User: An aspartate sits just after a pair of tyrosines, in an exposed-looking stretch of acidic sequence in my target, a DUF3052 domain-containing protein from Mobiluncus. I have a 93-residue minibinder designed against that site.

The target is: MTTNDSAAKAQSQHKDLNDGLGFQPGEIVQEFYYDDDVDETLRDNIETLLGTQLVDEDYRDVSDGAIIWWRAEDGEVDDLADLLVDAAGNLDNGGLIWVLVPKAGAKNTVATQFVEEAAKTAGLRVLSSSHVSAQWLGIRLQSRGSNR

The starting binder is: SEEEEEEEEKERLVKRFKRWLEEVLEELRELIREYSGEARRILEEFQREVEETAEEYAKRLSKANVSTLKAFVKAMRSYREKLFKLKRALEQQ

Folding the sequences together gives this model.
Amino acid sequence: MTTNDSAAKAQSQHKDLNDGLGFQPGEIVQEFYYDDDVDETLRDNIETLLGTQLVDEDYRDVSDGAIIWWRAEDGEVDDLADLLVDAAGNLDNGGLIWVLVPKAGAKNTVATQFVEEAAKTAGLRVLSSSHVSAQWLGIRLQSRGSNR
Amino acid sequence: SEEEEEEEEKERLVKRFKRWLEEVLEELRELIREYSGEARRILEEFQREVEETAEEYAKRLSKANVSTLKAFVKAMRSYREKLFKLKRALEQQ
Repeated sequence: MTTNDSAAKAQSQHKDLNDGLGFQPGEIVQEFYYDDDVDETLRDNIETLLGTQLVDEDYRDVSDGAIIWWRAEDGEVDDLADLLVDAAGNLDNGGLIWVLVPKAGAKNTVATQFVEEAAKTAGLRVLSSSHVSAQWLGIRLQSRGSNR
Repeated sequence: SEEEEEEEEKERLVKRFKRWLEEVLEELRELIREYSGEARRILEEFQREVEETAEEYAKRLSKANVSTLKAFVKAMRSYREKLFKLKRALEQQ
């Protein structure tokens, strides 16, 4: 039971940068809050790895993962928590959710604590954070098992 | 005070709904001026859908509870996502 697991965090950051955020070929990954500021190169790399396009918010079947692009103007902590609940609702057991926020120092970023609070409210575990691109910080979350 | 907090949240959600809607419609108008032919027809059909949905929701804003207002805001944000994906697709074609 850890709230400050530095070793797991370091290991995840290294692997995530090299593994396309930990997604695997053939997985279905749902994307939320696409906008004109997303990292198109990162998106293209992920879709290439998956072998298919990211599915949008209207997808209603089982997904293996989710990516949420989030900026300060997208809402309050409760709004992100609601979106996380939606994303988790489609996920298979143990699926990964990445919340991507603008890098530290950007006017439209949110603090890591903002995302952690939303995750806690949504019943998700915070696994790690990493710089996923030049403009985006990723916070890796895991859904709880469906049999609990 | 709980009633005051709820009314403040409703006002915030209504303002966000209107802001997202205005931004979507403004971007659509700019794109429609930029494109012609089939691309323009696709954009105009999308604009009509957004306008019809927004008009329906606008009639309900004063009576809607927080949960319903959140759904309205989410719908407008979703139109924004679809708009920028459509814009990206048109730029590649």

Reply: That residue is the target's Asp35, in a loop with Tyr33, Tyr34 and Asp36. The binder faces this acidic site mainly with helix 3, helped by helix 1. All structures and effects on binding here are computed from a model of the interface, and none is measured. Each mutant is compared with the parent sequence, meaning the best binder so far.

User: What happens if the binder's Phe84, in helix 3, changes to Met?

Reply: The change is predicted to be tolerated, with no gain, so the parent sequence stays. Met packs against the target's Tyr34, Asp35 and Asp36 just as Phe does, suggesting that an aromatic ring is optional here.

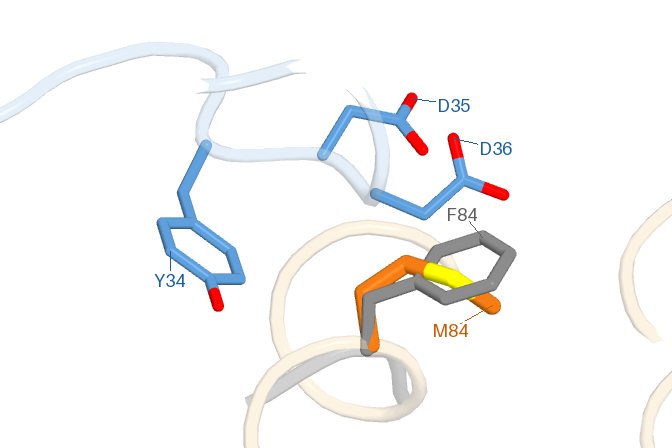
Phe84 to Met beside Tyr34, Asp35 and Asp36, with the old side chain gray, the new one orange and target residues blue. These views use one predicted model apiece and draw its polar contacts as dashes; the discussion ignores those that don't recur across predictions.

User: And Arg80 to Leu, a turn earlier?

Reply: This mutant is predicted to bind far more weakly and is dropped. Arg80 lies against the target's Asp35 and forms a salt bridge with it. Uncharged Leu makes no lasting contact, and the binder adopts a different pose.

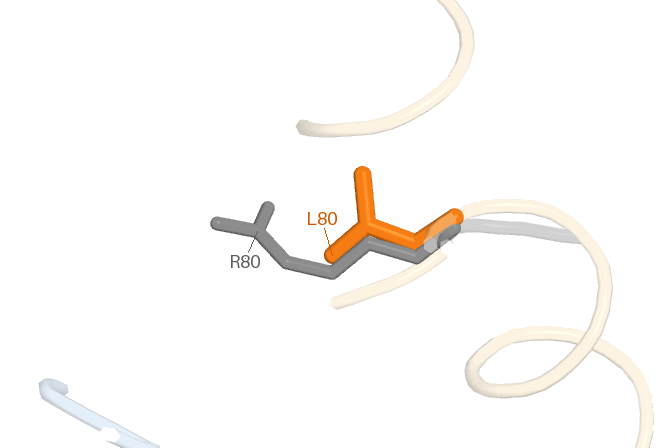
Arg80 to Leu, with the old binder laid onto the new pose and no target residue near enough to draw.

User: What about its neighbor, Glu81 to Ser?

Reply: That is predicted to be advantageous, and the mutant becomes the parent sequence. Glu81 packs on the target's Tyr33 and hydrogen-bonds to its backbone, but sits near the negative Glu57. Ser packs on both Tyr33 and Tyr34, and hydrogen-bonds to the Tyr34 backbone and to Glu57. Trading a likely repulsion for a hydrogen bond probably explains the gain.

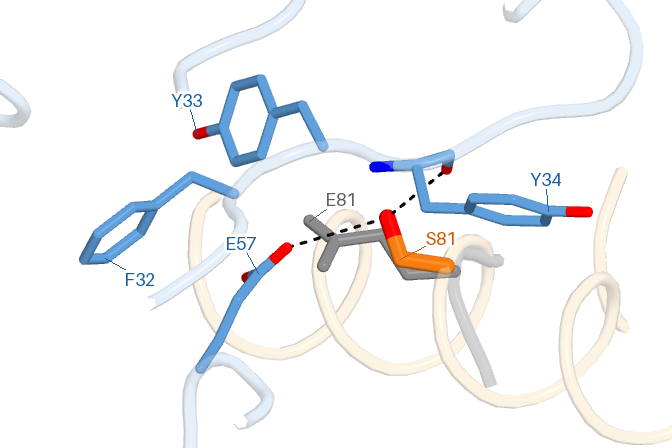
Glu81 to Ser among the target's Phe32, Tyr33, Tyr34 and Glu57.

User: With Ser81 in place, how does Arg80 to Ala fare?

Reply: It is predicted to be severely damaging, so Arg stays. Ala loses both the packing and the salt bridge with the target's Asp35. The binder's Arg88 gains a salt bridge to the target's Asp44, which apparently cannot compensate.

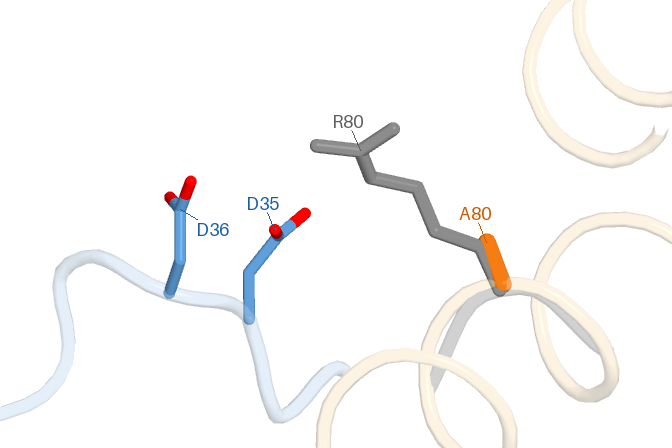
Arg80 to Ala near the target's Asp35 and Asp36.

User: Over in helix 1, what does Arg19 to Val do?

Reply: Predicted binding is about the same, and the change is not kept. In this parent sequence Arg19 only grazes the target's Glu73, so little is lost when Val makes no regular contact.

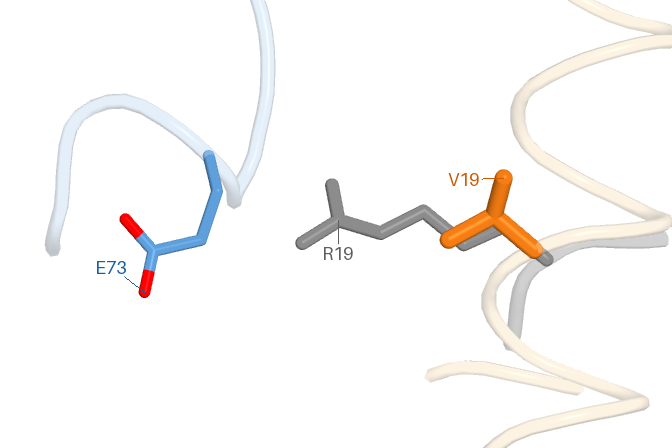
Arg19 to Val near the target's Glu73.

User: Back in helix 3, what about Arg77 to Thr?

Reply: The mutant is predicted to bind much more weakly and is set aside. Arg77 packs on the target's Tyr33, hydrogen-bonds to its backbone and forms salt bridges with Asp35 and Asp74, despite the nearby positive Arg71. Short, neutral Thr presumably cannot span that network, but the mutant has no reliable pose from which to read contacts.

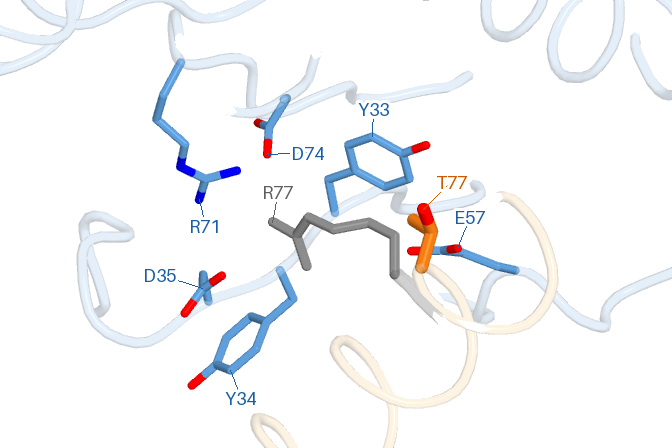
Arg77 to Thr laid onto the earlier pose, with target residues including Tyr33, Asp35, Arg71 and Asp74.

User: And Arg88 to Lys, toward the end of that helix?

Reply: It is predicted to be tolerated, without displacing the parent sequence. Lys preserves the packing and salt bridge with the target's Glu40, though it lies near the like-charged Arg43.

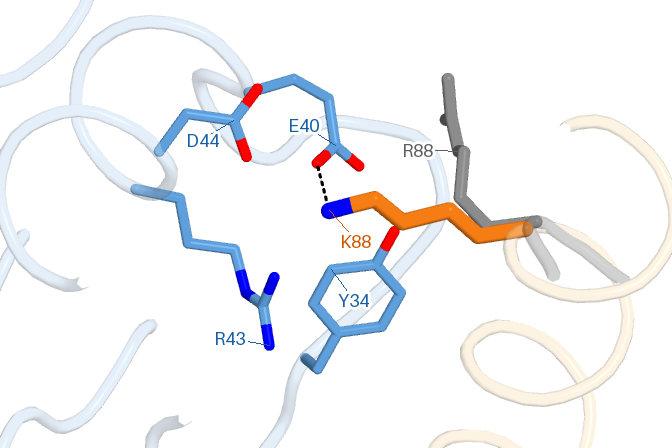
Arg88 to Lys with the target's Tyr34, Glu40, Arg43 and Asp44.

User: What does Leu13 to Val do in helix 1?

Reply: The predicted effect is neutral, so Leu remains. Neither side chain consistently touches the target. Elsewhere, the binder's Arg12 and Lys70 lose salt bridges to the target's Asp79 and Asp82, while Arg88 gains one to Asp44 and nears Arg43.

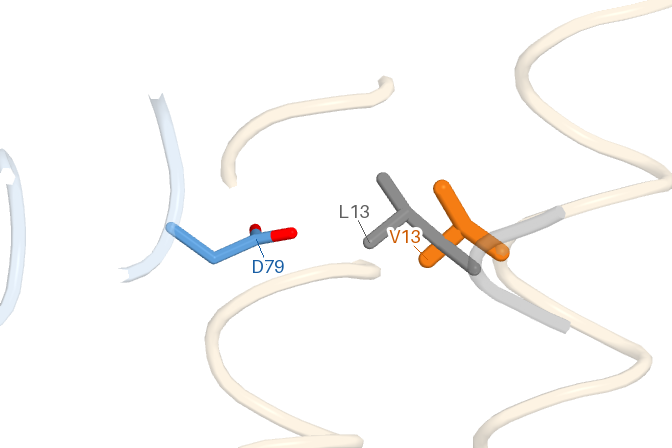
Leu13 to Val near the target's Asp79.

User: How about Phe84 to Asn?

Reply: Weaker binding is predicted, and Phe is retained. Asn still packs on the target's Tyr34 and Asp35 and adds a hydrogen bond to Asp35, but loses Asp36. Since Met is tolerated, broad nonpolar coverage of this loop seems worth more than that hydrogen bond.

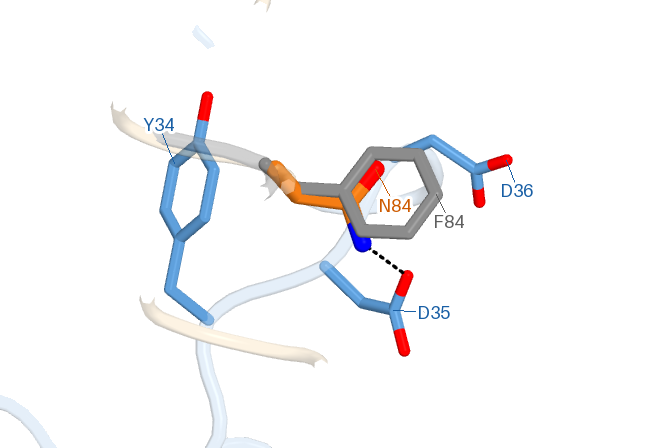
Phe84 to Asn beside the target's Tyr34, Asp35 and Asp36.

User: And the binder's Lys74 to Phe, in helix 3?

Reply: This mutant is predicted to bind more tightly and takes over as the parent sequence. Lys74 forms a salt bridge with the target's Asp86. Phe gives that up to pack against Phe32, Tyr33, Glu57 and Leu83, and burying this largely nonpolar patch probably outweighs the lost charge pair. Nearby, the binder's Ser78 switches from hydrogen bonding to packing against the target's Glu57.

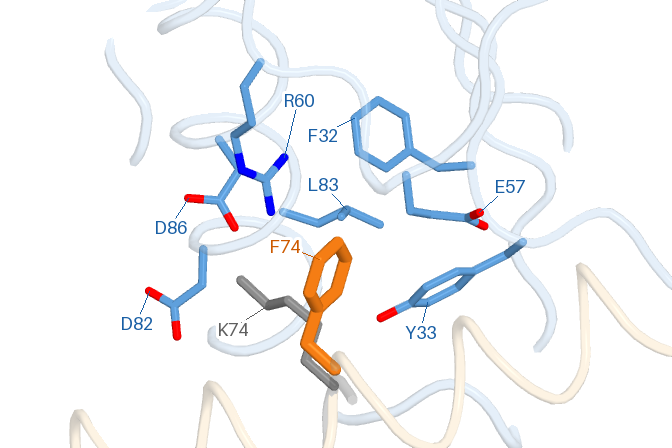
Lys74 to Phe with target residues including Phe32, Tyr33, Glu57, Leu83 and Asp86.

User: With Ser81 and Phe74 carried forward, what about Arg16 to Glu in helix 1?

Reply: The reversal of charge is predicted to be tolerated, though it is not adopted. Arg16 hydrogen-bonds to the backbone of the target's Glu73 and Asp74, whereas Glu just brushes Glu73. The binder's Arg12 gains a salt bridge to the target's Glu76, which may offset the loss, although the binder's Glu9 also approaches that acid.

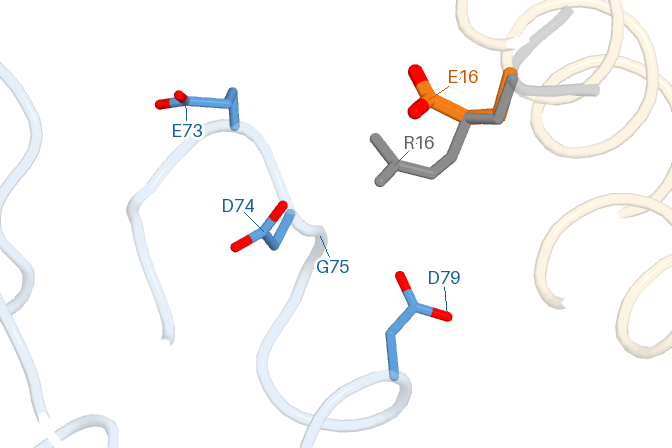
Arg16 to Glu near the target's Glu73, Asp74, Gly75 and Asp79.

User: Does Ala71 to Ser matter?

Reply: No real difference is predicted, and Ala stays. Neither residue at this helix 3 position keeps contact with the target.

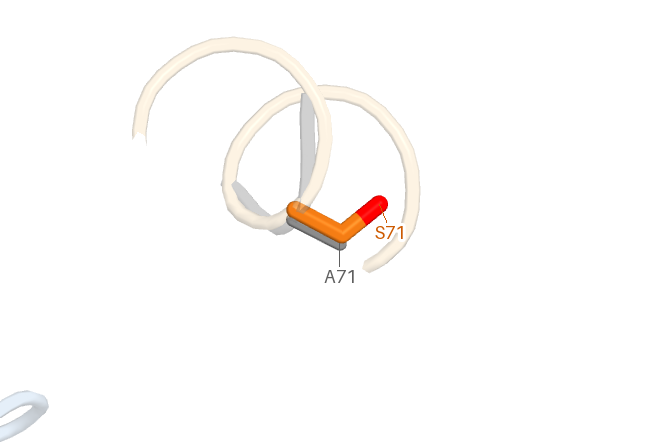
Ala71 to Ser, with no target residue near enough to draw.

User: What about Arg80 to Pro?

Reply: It is predicted to be highly damaging and is discarded. Contact with the target's Asp35 vanishes. The binder also loses Phe74's packing on Tyr33, Lys85's salt bridge to Glu31 and Arg88's packing on Glu40, though Arg88 gains a hydrogen bond to Tyr34. Pro may distort the helix, but Leu and Ala also fare badly, so the missing Arg is the likely common cause.

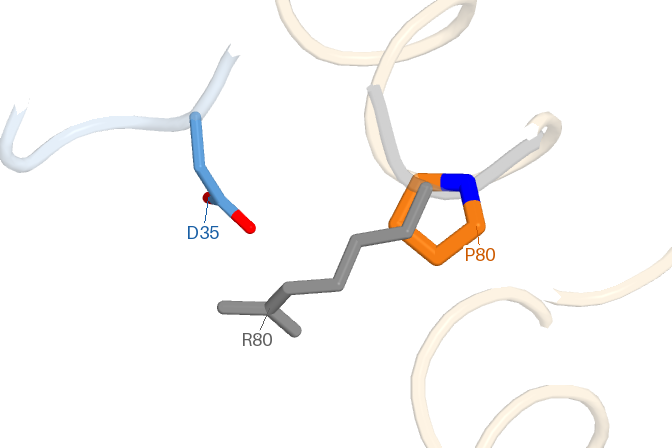
Arg80 to Pro near the target's Asp35.

User: How does Arg88 to Lys do in this parent sequence?

Reply: Again it is predicted to be tolerated, and Arg stays. Both residues pack on the target's Glu40, pair with Glu40 and Asp44, and sit near Arg43.

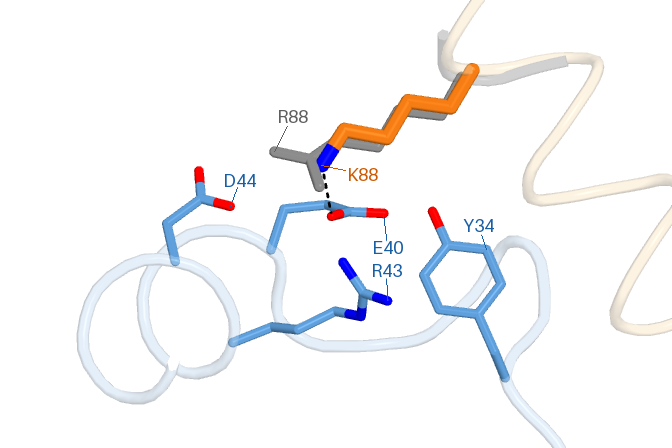
Arg88 to Lys beside the target's Tyr34, Glu40, Arg43 and Asp44.

User: And Phe74 to Tyr?

Reply: The two are predicted to bind about equally, so Phe remains. Tyr covers the same target patch and adds a hydrogen bond to the Glu57 backbone, suggesting that the ring supplies the benefit and the hydroxyl adds little.

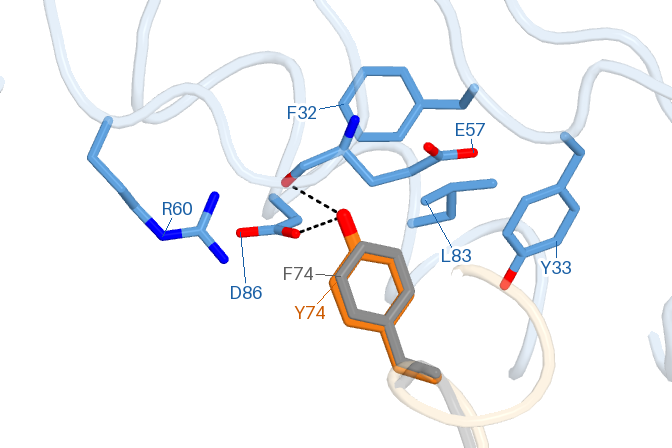
Phe74 to Tyr with target residues including Phe32, Tyr33, Glu57 and Leu83.

User: What does Arg80 to Ala do now that Phe74 is present?

Reply: The mutant is predicted to bind more weakly, by a plain but smaller margin than before, and is not kept. The hold on the target's Asp35 goes again, as does packing of the binder's Trp20 on the target's Glu73. Phe74 may cushion the loss.

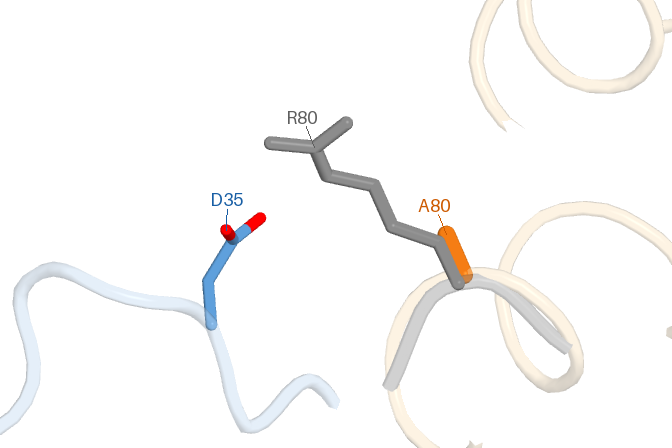
Arg80 to Ala near the target's Asp35.

User: And Arg88 to Met?

Reply: That change is predicted to be tolerated, leaving the parent sequence as it is. Met keeps the packing on the target's Glu40 but loses the salt bridges to Glu40 and Asp44. It also removes a positive charge near the target's Arg43, so these effects may roughly cancel.

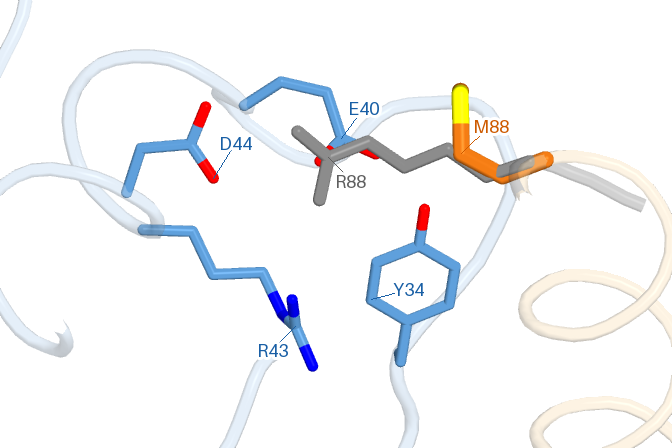
Arg88 to Met with the target's Tyr34, Glu40, Arg43 and Asp44.

User: Which design comes out best overall?

Reply: The one combining Glu81 to Ser and Lys74 to Phe. It is predicted to bind far more tightly than the starting binder, with a confidently modelled interface.

Its sequence is: SEEEEEEEEKERLVKRFKRWLEEVLEELRELIREYSGEARRILEEFQREVEETAEEYAKRLSKANVSTLKAFVFAMRSYRSKLFKLKRALEQQ

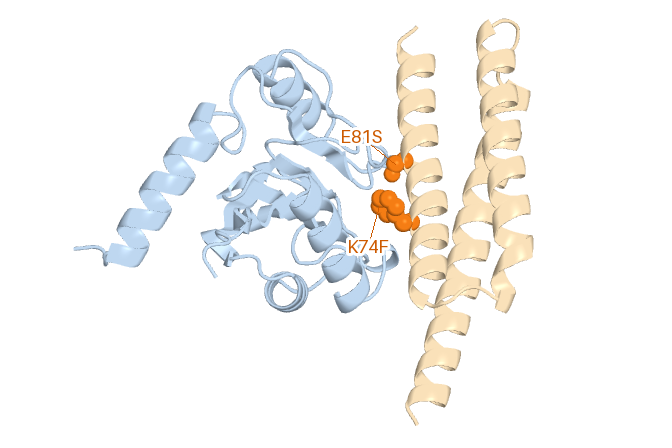
The final complex, with the target pale blue, the binder pale orange and the changed side chains as orange spheres.

User: So what does this target want from a binder?

Reply: The predictions favor a helix that combines well-placed positive charges with nonpolar packing. Binder positions 77 and 80 want Arg, both pairing with the target's Asp35 and Arg77 also reaching Asp74. Position 74 wants an aromatic ring against the target's Phe32, Tyr33 and Leu83. Position 81 suits a small, neutral hydrogen-bond donor such as Ser, and position 84 a large nonpolar side chain, Phe or Met, across the loop. Positions 13, 16, 19, 71 and 88 accept the changes tried.

The predictions argue against removing Arg77 or Arg80, placing an acid at 81 beside the target's Glu57, or putting a short polar residue at 84. Even on this acidic surface, a salt bridge is not always the favored option where a ring can find a patch to pack against.